# Shaping a Minibinder for the Loops of a Flavodoxin

A tryptophan sits in a loop at this binding site, near a second loop where an isoleucine lies among glutamates. The target is a flavodoxin from Mycoplasmatota, and the binder is a 73-residue miniprotein that meets it with two helices. All structures and outcomes here are computed by a model, with nothing measured at the bench.

Target: MAILVVYWTGTGNTEIMAEKLHEGILEAGVEADLKQIDDCLPDDVLNYDKVAIGCPSMGIEELEPEEFLPWYDDVEPILGDKPLLIFGSYGWGEGEWMDYWQDRVKGLGLNLFEEGIKINSTPSTKEQQMIKEMGMRFALK

Starting binder: NIEKIEAKIEIVKYEIRELYAEFDIFKENSGLFSEGERKEIFNIMKAESRYYIEILRELQKELKAEKRKAAAQ

This is the structural model for those sequences.
Amino acid sequence: MAILVVYWTGTGNTEIMAEKLHEGILEAGVEADLKQIDDCLPDDVLNYDKVAIGCPSMGIEELEPEEFLPWYDDVEPILGDKPLLIFGSYGWGEGEWMDYWQDRVKGLGLNLFEEGIKINSTPSTKEQQMIKEMGMRFALK
Amino acid sequence: NIEKIEAKIEIVKYEIRELYAEFDIFKENSGLFSEGERKEIFNIMKAESRYYIEILRELQKELKAEKRKAAAQ
């Protein structure tokens, strides 16, 4: 089976991160799908060996509450022990939403691959390379 | 009642969107405040957004449960 990279994006910064993760997975020689949550039913995650999930910091250090959270609340209970990677961008603040999201994931005993990836604003060339390398590691582990 | 829950969800979504718009204005004008004032305003607005988001999550859980009951009939 393959790896799923699935995300919600507002201004497009999280989409850039998702694209670079997907690129790194493919360069490692592993099959991967790249989808926005609009194109992914929660149960579709069951078809994948590993899942990378992206959501930017919204509002005041929150996961996006209208589209992402309802979808994610249905996904989280069925992830099982699949290797999980979480990622996103933030504009204002210190990226606290990722700290809370990471703690939630760990508290539930989910198989978090590495600490969640958080990037301030538009990913730099260096940051895009780091994200691609994370995709390669996620694919090969 | 599915329709009543859906109507409440739309009201809460509106409140969240309004709060986010207010926060955008705050960010655009944050230079008018001291660092201490910015932190206090952030904490107040964050507490308010959390309140509405938790209401939204509970309503969405109720909606799923009601739809499940309807599908079982």
């Amino acid at each position: 089976m393959a790896i799923l990279v699935v995300y919600w994006t507002g201004t497009g910064n999280t989409e850039i991160m998702a694209e670079k993760l997907h690129e790194g997975i493919l360069e490692a020689g592993v099959e991967a799908d790249l989808k926005q949550i609009d194109d992914c039913l929660p149960d579709d995650v069951l078809n994948y060996d590993k899942v990378a999930i992206g959501c930017p910091s919204m509002g005041i250090e929150e996961l996006e509450p209208e589209e992402f959270l309802p979808w994610y609340d249905d996904v989280e209970p069925i992830l099982g022990d699949k290797p999980l990677l979480i990622f996103g961008s933030y504009g204002w603040g210190e990226g606290e939403w990722m700290d809370y999201w990471q703690d939630r994931v760990k508290g539930l005993g989910l198989n978090l691959f590495e600490e969640g990836i958080k990037i301030n604003s538009t990913p730099s060339t260096k940051e895009q390379q780091m994200i691609k390398e994370m995709g390669m590691r996620f694919a090969l582990k | 009642n599915i329709e009543k829950i859906e109507a409440k969800i739309e009201i809460v979504k509106y409140e969240i969107r309004e709060l986010y718009a207010e926060f955008d204005i705050f960010k655009e004008n944050s230079g008018l405040f001291s660092e201490g004032e910015r932190k206090e305003i952030f904490n107040i607005m964050k507490a308010e957004s959390r309140y509405y988001i938790e209401i939204l999550r509970e309503l969405q859980k109720e909606l799923k449960a009601e739809k499940r009951k309807a599908a079982a009939q």

Mutations are always in the binder. Each step modifies the current lead, which at first is the starting design.

## Step 1: F23->R

Problem: F23, on helix 1, rests against target G59, I60 and W92. What does F23->R do?

Solution: Predicted binding is much weaker, and the lead stays. The model cannot place this variant reliably, perhaps because a charge suits that nonpolar patch poorly.

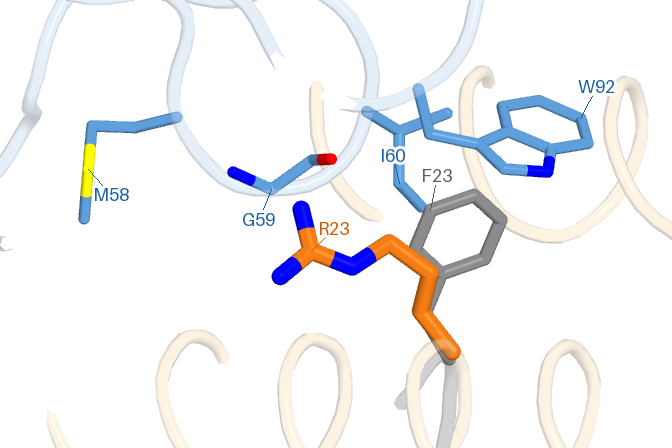
F23->R overlaid on the earlier pose, with the old side chain gray, the new one orange and target M58, G59, I60 and W92 blue. Throughout, dashed lines are the polar contacts of just the one model drawn; the discussion ignores those that don't recur across predictions.

## Step 2: F26->I

Problem: One turn along, F26 touches target W92. How does F26->I fare?

Solution: The variant is less likely to bind, by the model, and is dropped. I26 makes no steady contact, and binder F23 also loses target W92. Isoleucine may be too short to reach.

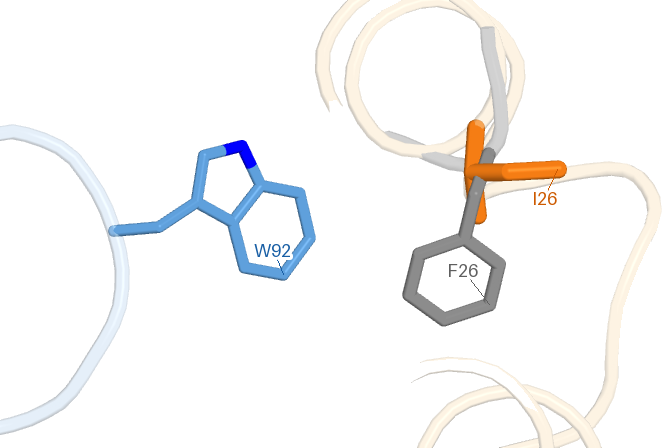
F26->I beside target W92.

## Step 3: K27->Q and L56->Q

Problem: K27 on helix 1 lies against target W92, and L56 on helix 2 against target P65. What if both become glutamine?

Solution: Predicted binding is much weaker, so neither is kept. No dependable pose emerges. Polar amides may cover those rings poorly, but the two effects cannot be separated.

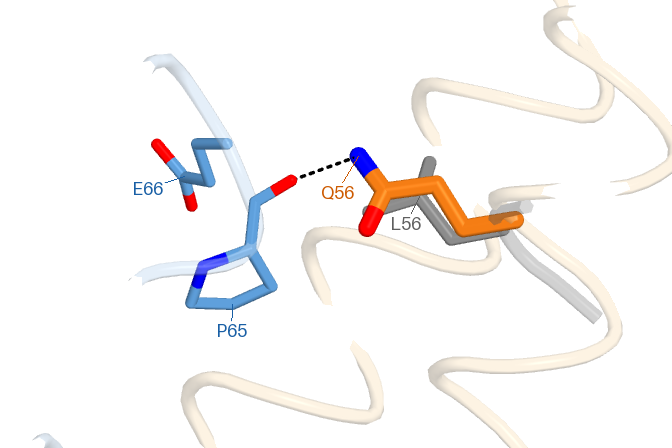
L56->Q near target P65 and E66.

## Step 4: M45->I and R57->Q

Problem: On helix 2, M45 grazes target I60, while R57 forms a salt bridge with target D73 near the target's like-charged R104. What follows from M45->I with R57->Q?

Solution: Weaker predicted binding leaves the lead unchanged. I45 still only grazes, and Q57 touches target L69 without the bridge. Losing that attraction may outweigh relieving the repulsion, though M45->I could contribute.

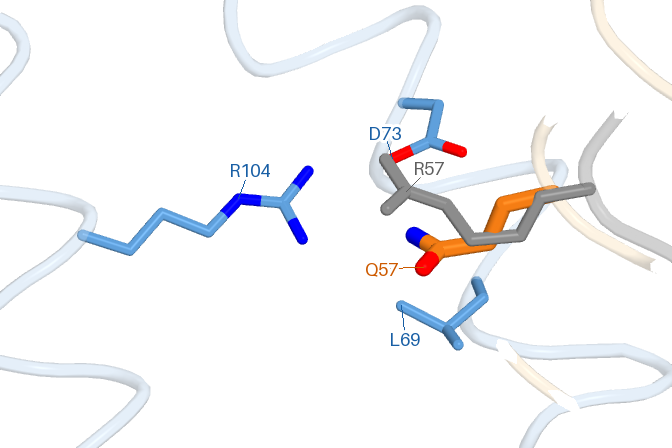
R57->Q with target L69, D73 and R104.

## Step 5: K46->I

Problem: K46, on helix 2, touches target I60 and hydrogen-bonds to the backbone of target I60 and E61. How does K46->I compare?

Solution: Predicted binding is weaker, and lysine stays. I46 contacts target I60 and Y100, but this packing apparently cannot replace the hydrogen bonds.

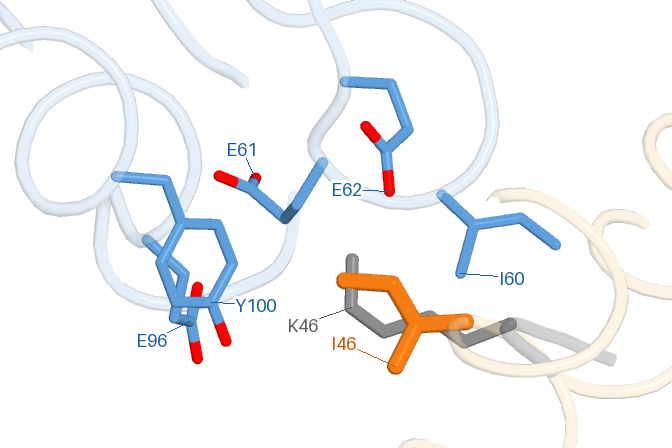
K46->I among target I60, E61, E62, E96 and Y100.

## Step 6: I53->V and Q60->H

Problem: On helix 2, I53 meets target E62 and P65, and Q60 meets target P70. What do I53->V and Q60->H do together?

Solution: Predicted binding is much stronger, and both enter the current lead. Each keeps its partners, while binder I16 now reaches target P65. The smaller valine may let the helices settle closer, and histidine's ring may fit against proline, but neither mutation can be credited alone.

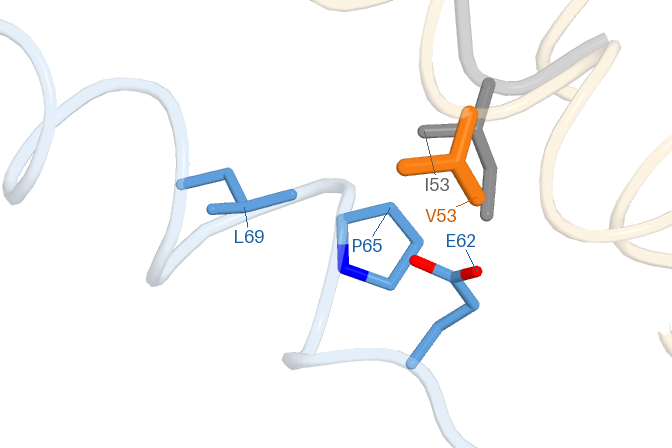
I53->V beside target E62, P65 and L69.

## Step 7: K13->N and F42->N

Problem: K13 on helix 1 touches target E66, and F42 on helix 2 covers target I60, W92 and G93. What happens with asparagine at both?

Solution: By the model, this design is far less likely to bind, and it is set aside. N13 keeps its contact, but N42 only brushes target I60. Lost nonpolar packing is a plausible cause, although it is not isolated.

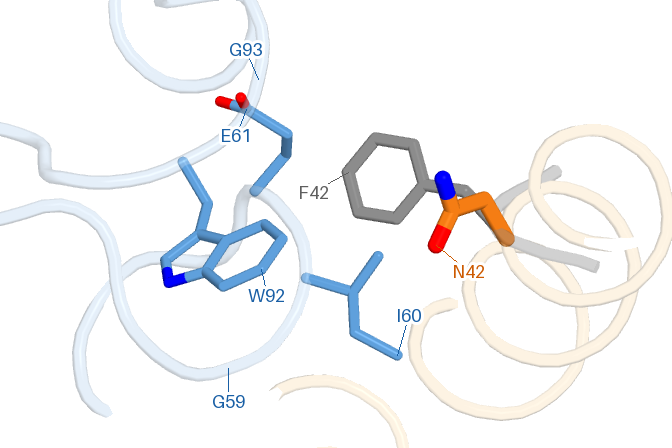
F42->N facing target I60, W92 and G93.

## Step 8: F23->D

Problem: F23 still lies against target G59, I60 and W92. What does a negative charge, F23->D, bring?

Solution: It brings much weaker predicted binding, so F23 stays. Of those partners, D23 retains only I60. With either charge disfavored, the position seems to need a nonpolar surface.

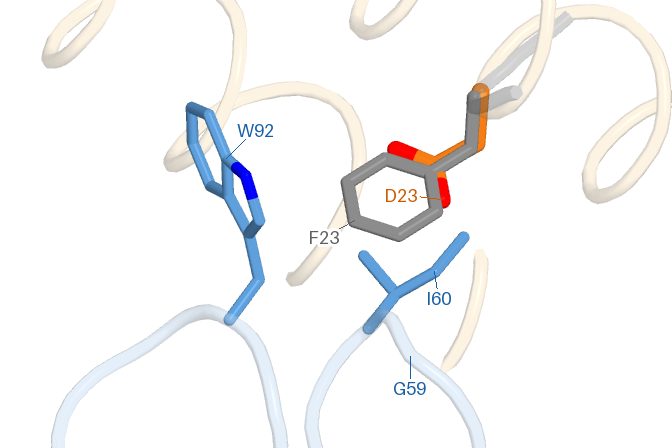
F23->D with target G59, I60 and W92.

## Step 9: F26->W and R57->A

Problem: F26 contacts target W92, while R57 touches target L69 and pairs with target D73. How do F26->W and R57->A fare?

Solution: The pair is rejected, as predicted binding is much weaker. W26 keeps its partner, but A57 hardly reaches target D73. The missing salt bridge may matter, though the bulkier W26 could also shift the fit.

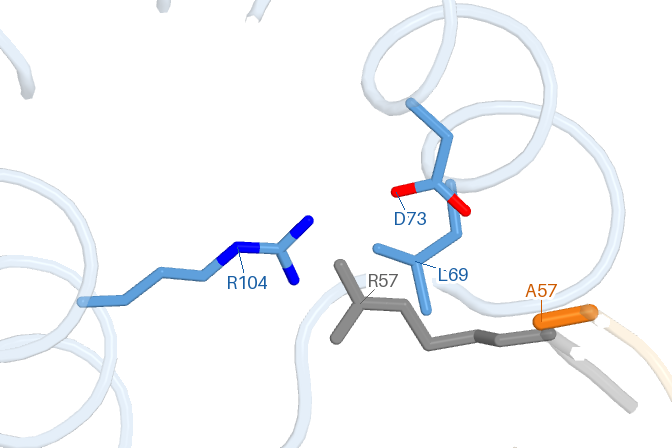
R57->A near target L69, D73 and R104.

## Step 10: M45->V and H60->G

Problem: In the current lead, M45 rests on target I60 and H60 on target P70. What comes of M45->V with H60->G?

Solution: The model finds binding far less likely, and the lead holds. It settles on no reliable arrangement. Both mutations shrink a contacting side chain, and glycine may also loosen the helix.

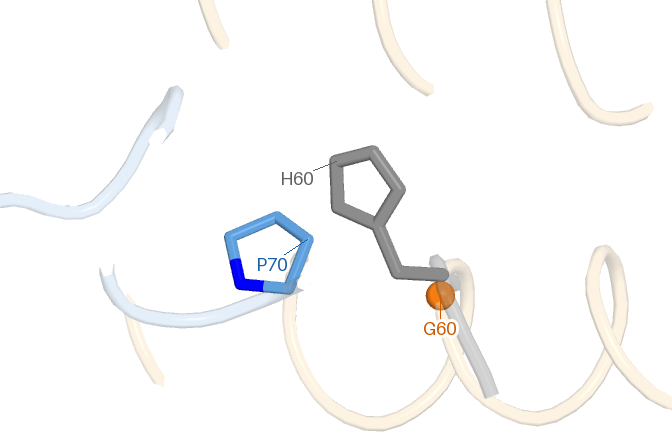
H60->G overlaid on the earlier pose, beside target P70.

## Step 11: Y20->W

Problem: Y20, on helix 1, touches target M58 and I60. What does the larger ring of Y20->W do?

Solution: Predicted binding is stronger, and W20 joins the current lead. It spans target M58, G59, I60, E62 and P65. Binder K46 gains a hydrogen bond to target Y100, as do binder S49 and the R50 backbone to target E62. Broader coverage of the loop probably outweighs some packing lost elsewhere.

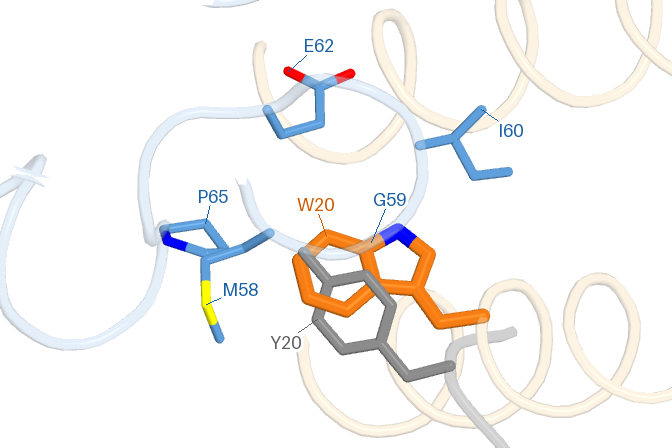
Y20->W against target M58, G59, I60, E62 and P65.

## Step 12: K8->Q

Problem: K8, on helix 1, has no lasting contact with the target. What is the effect of K8->Q?

Solution: Predicted binding is about the same, and the lead keeps K8. Q8 finds no steady partner either, which fits a position outside the interface.

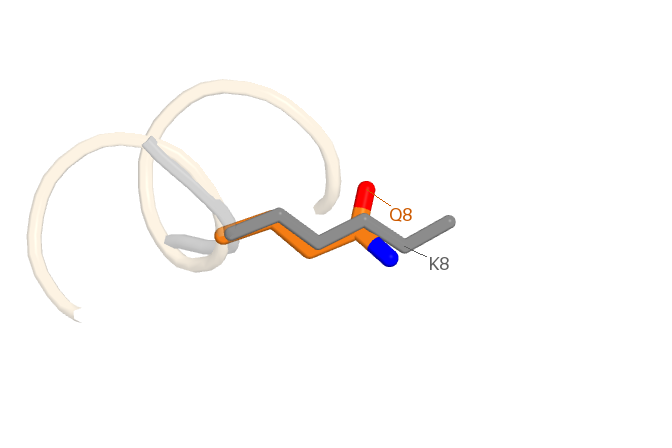
K8->Q, with no target residue near enough to draw.

## Step 13: H60->L

Problem: H60 leans on target P70. How does the nonpolar replacement H60->L compare?

Solution: Histidine stays, because predicted binding is much weaker. L60 still touches target P70, so the contacts do not explain the drop. Histidine's flat shape or polarity may matter.

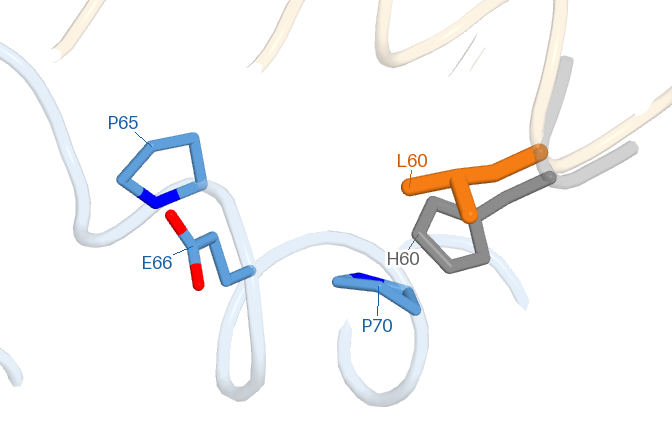
H60->L with target P65, E66 and P70.

## Step 14: F42->Y and R57->H

Problem: F42 covers target I60 and W92, and R57 meets target L69 and bridges to target D73. What do F42->Y and R57->H yield?

Solution: This variant is far less likely to bind, by the model, and is discarded. Y42 keeps its packing and hydrogen-bonds to target E96, while H57 trades the salt bridge for a hydrogen bond. Losing the charge or burying a hydroxyl could each be costly.

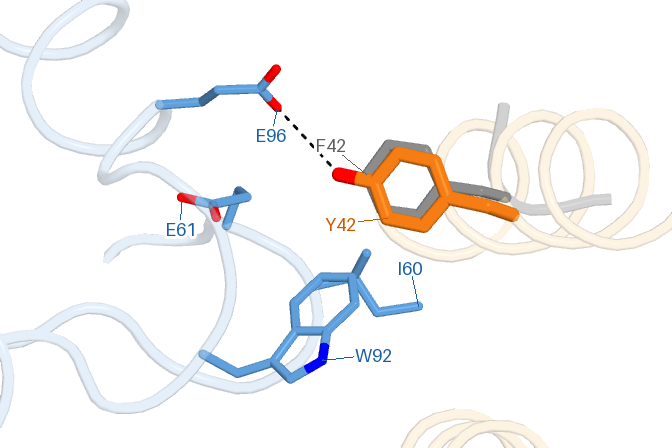
F42->Y among target I60, E61, W92 and E96.

## Step 15: R50->H

Problem: R50, on helix 2, touches target Y100 and holds target E62 through a salt bridge and a backbone hydrogen bond. What does R50->H change?

Solution: Predicted binding hardly moves, and the lead retains R50. H50 hydrogen-bonds to target E62 through both backbone and side chain, which seems an adequate substitute.

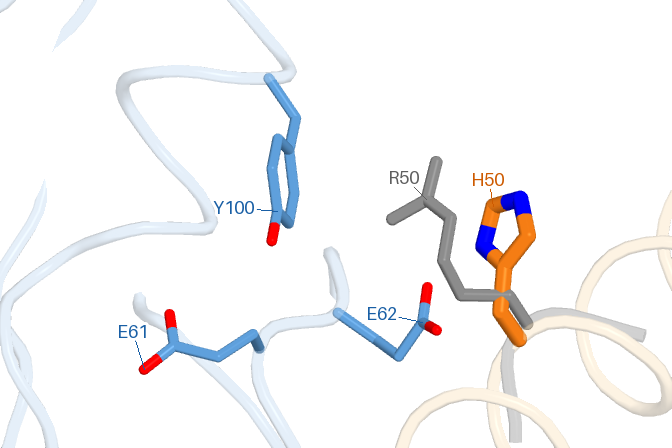
R50->H near target E61, E62 and Y100.

## Step 16: K13->G and R50->L

Problem: K13 lies along target E66, and R50 engages target E62 and Y100. What about K13->G with R50->L?

Solution: Predicted binding is much weaker, and neither is carried forward. G13 and L50 only skim target E66 and E62, respectively, and binder K46 loses its bonds to target E96 and Y100. Lost polar contacts, a helix loosened by glycine, or both may be responsible.

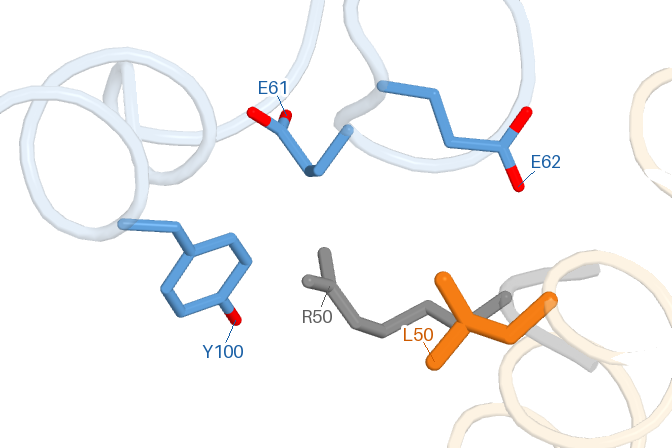
R50->L near target E61, E62 and Y100.

## Step 17: F42->L

Problem: The ring of F42 sits against target I60 and W92. How does F42->L fare?

Solution: The model rates it about as likely to bind, and F42 remains. L42 keeps target W92 while losing target I60, suggesting that a hydrophobic side chain can serve here without being aromatic.

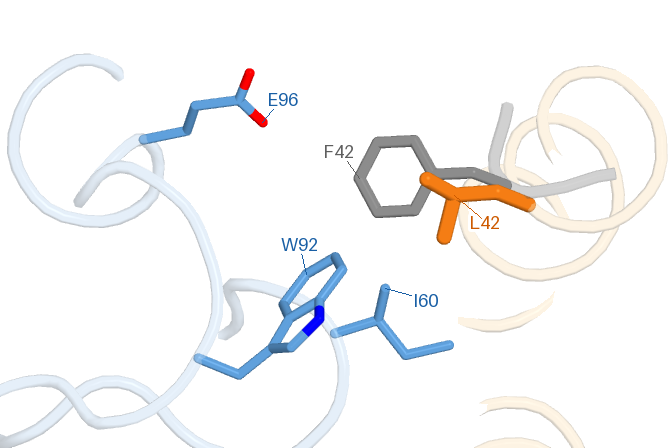
F42->L with target I60, W92 and E96.

## Step 18: K13->R and F23->R

Problem: K13 touches target E66, and F23 touches target I60 and W92. What if both become arginine?

Solution: Much weaker predicted binding rules out the pair, and no trustworthy pose appears. F23->R alone behaves this way in step 1, making it the likelier cause.

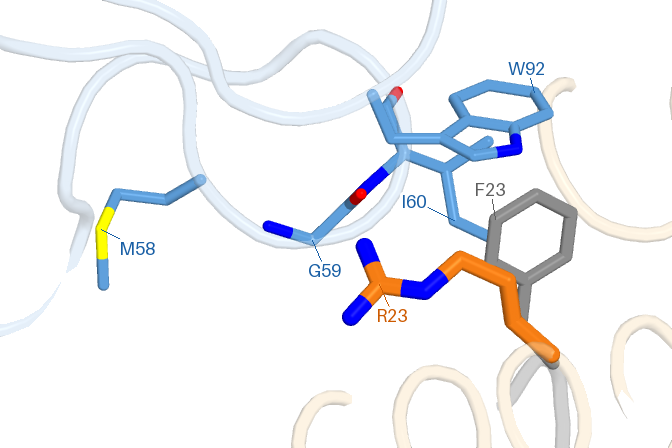
F23->R overlaid on the earlier pose, with target M58, G59, I60 and W92.

## Step 19: W20->F

Problem: W20 spreads over target M58, G59, I60, E62 and P65. What does W20->F do?

Solution: Predicted binding is much weaker, so tryptophan stays. F20 misses target I60 and E62. Since tyrosine also trails tryptophan, the breadth of the double ring probably matters.

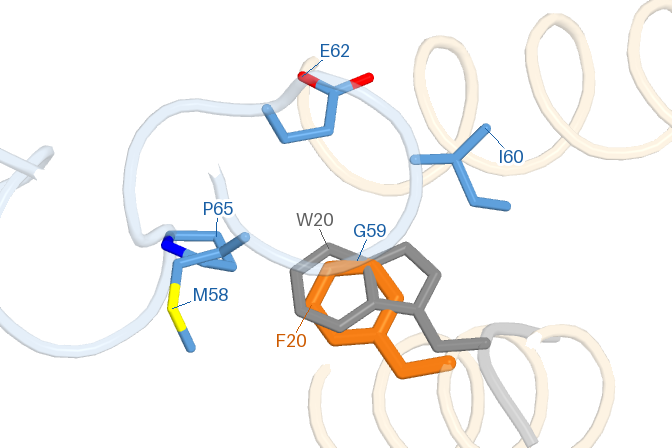
W20->F against target M58, G59, I60, E62 and P65.

## What this target wants

The best design carries Y20->W, I53->V and Q60->H. Its predicted binding is much stronger than that of the start, and its interface is confidently modelled.

Final binder: NIEKIEAKIEIVKYEIRELWAEFDIFKENSGLFSEGERKEIFNIMKAESRYYVEILRELHKELKAEKRKAAAQ

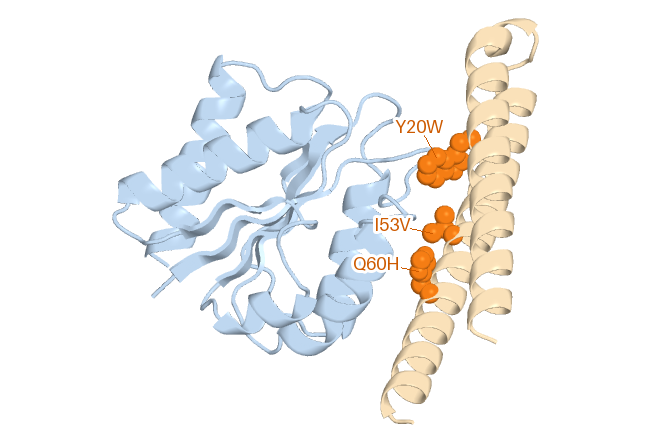
The final complex, with the target pale blue, the binder pale orange and the side chains from Y20->W, I53->V and Q60->H as orange spheres.

The predictions favor hydrophobic cover over the target's I60 and W92 loops: tryptophan at binder position 20, phenylalanine at 23, and phenylalanine or leucine at 42. At 26 they prefer phenylalanine to isoleucine, although it is not among the final contacts. Against target P65 and P70, they favor binder V53 and H60, introduced as a pair.

Around this core, the acidic target appears to suit positive or hydrogen-bonding partners: lysine at binder position 46 and arginine or histidine at 50. Binder R57 probably belongs opposite target D73, though it is never mutated alone. Binder R17 and K64 form salt bridges with target E66 and D74, but their importance is untested.

The predictions argue against a charge at binder position 23, a smaller ring at 20, isoleucine at 46 and leucine at 60. With less certainty, they also disfavor glycine in the contacting helices and polar amides in place of binder F42 or L56.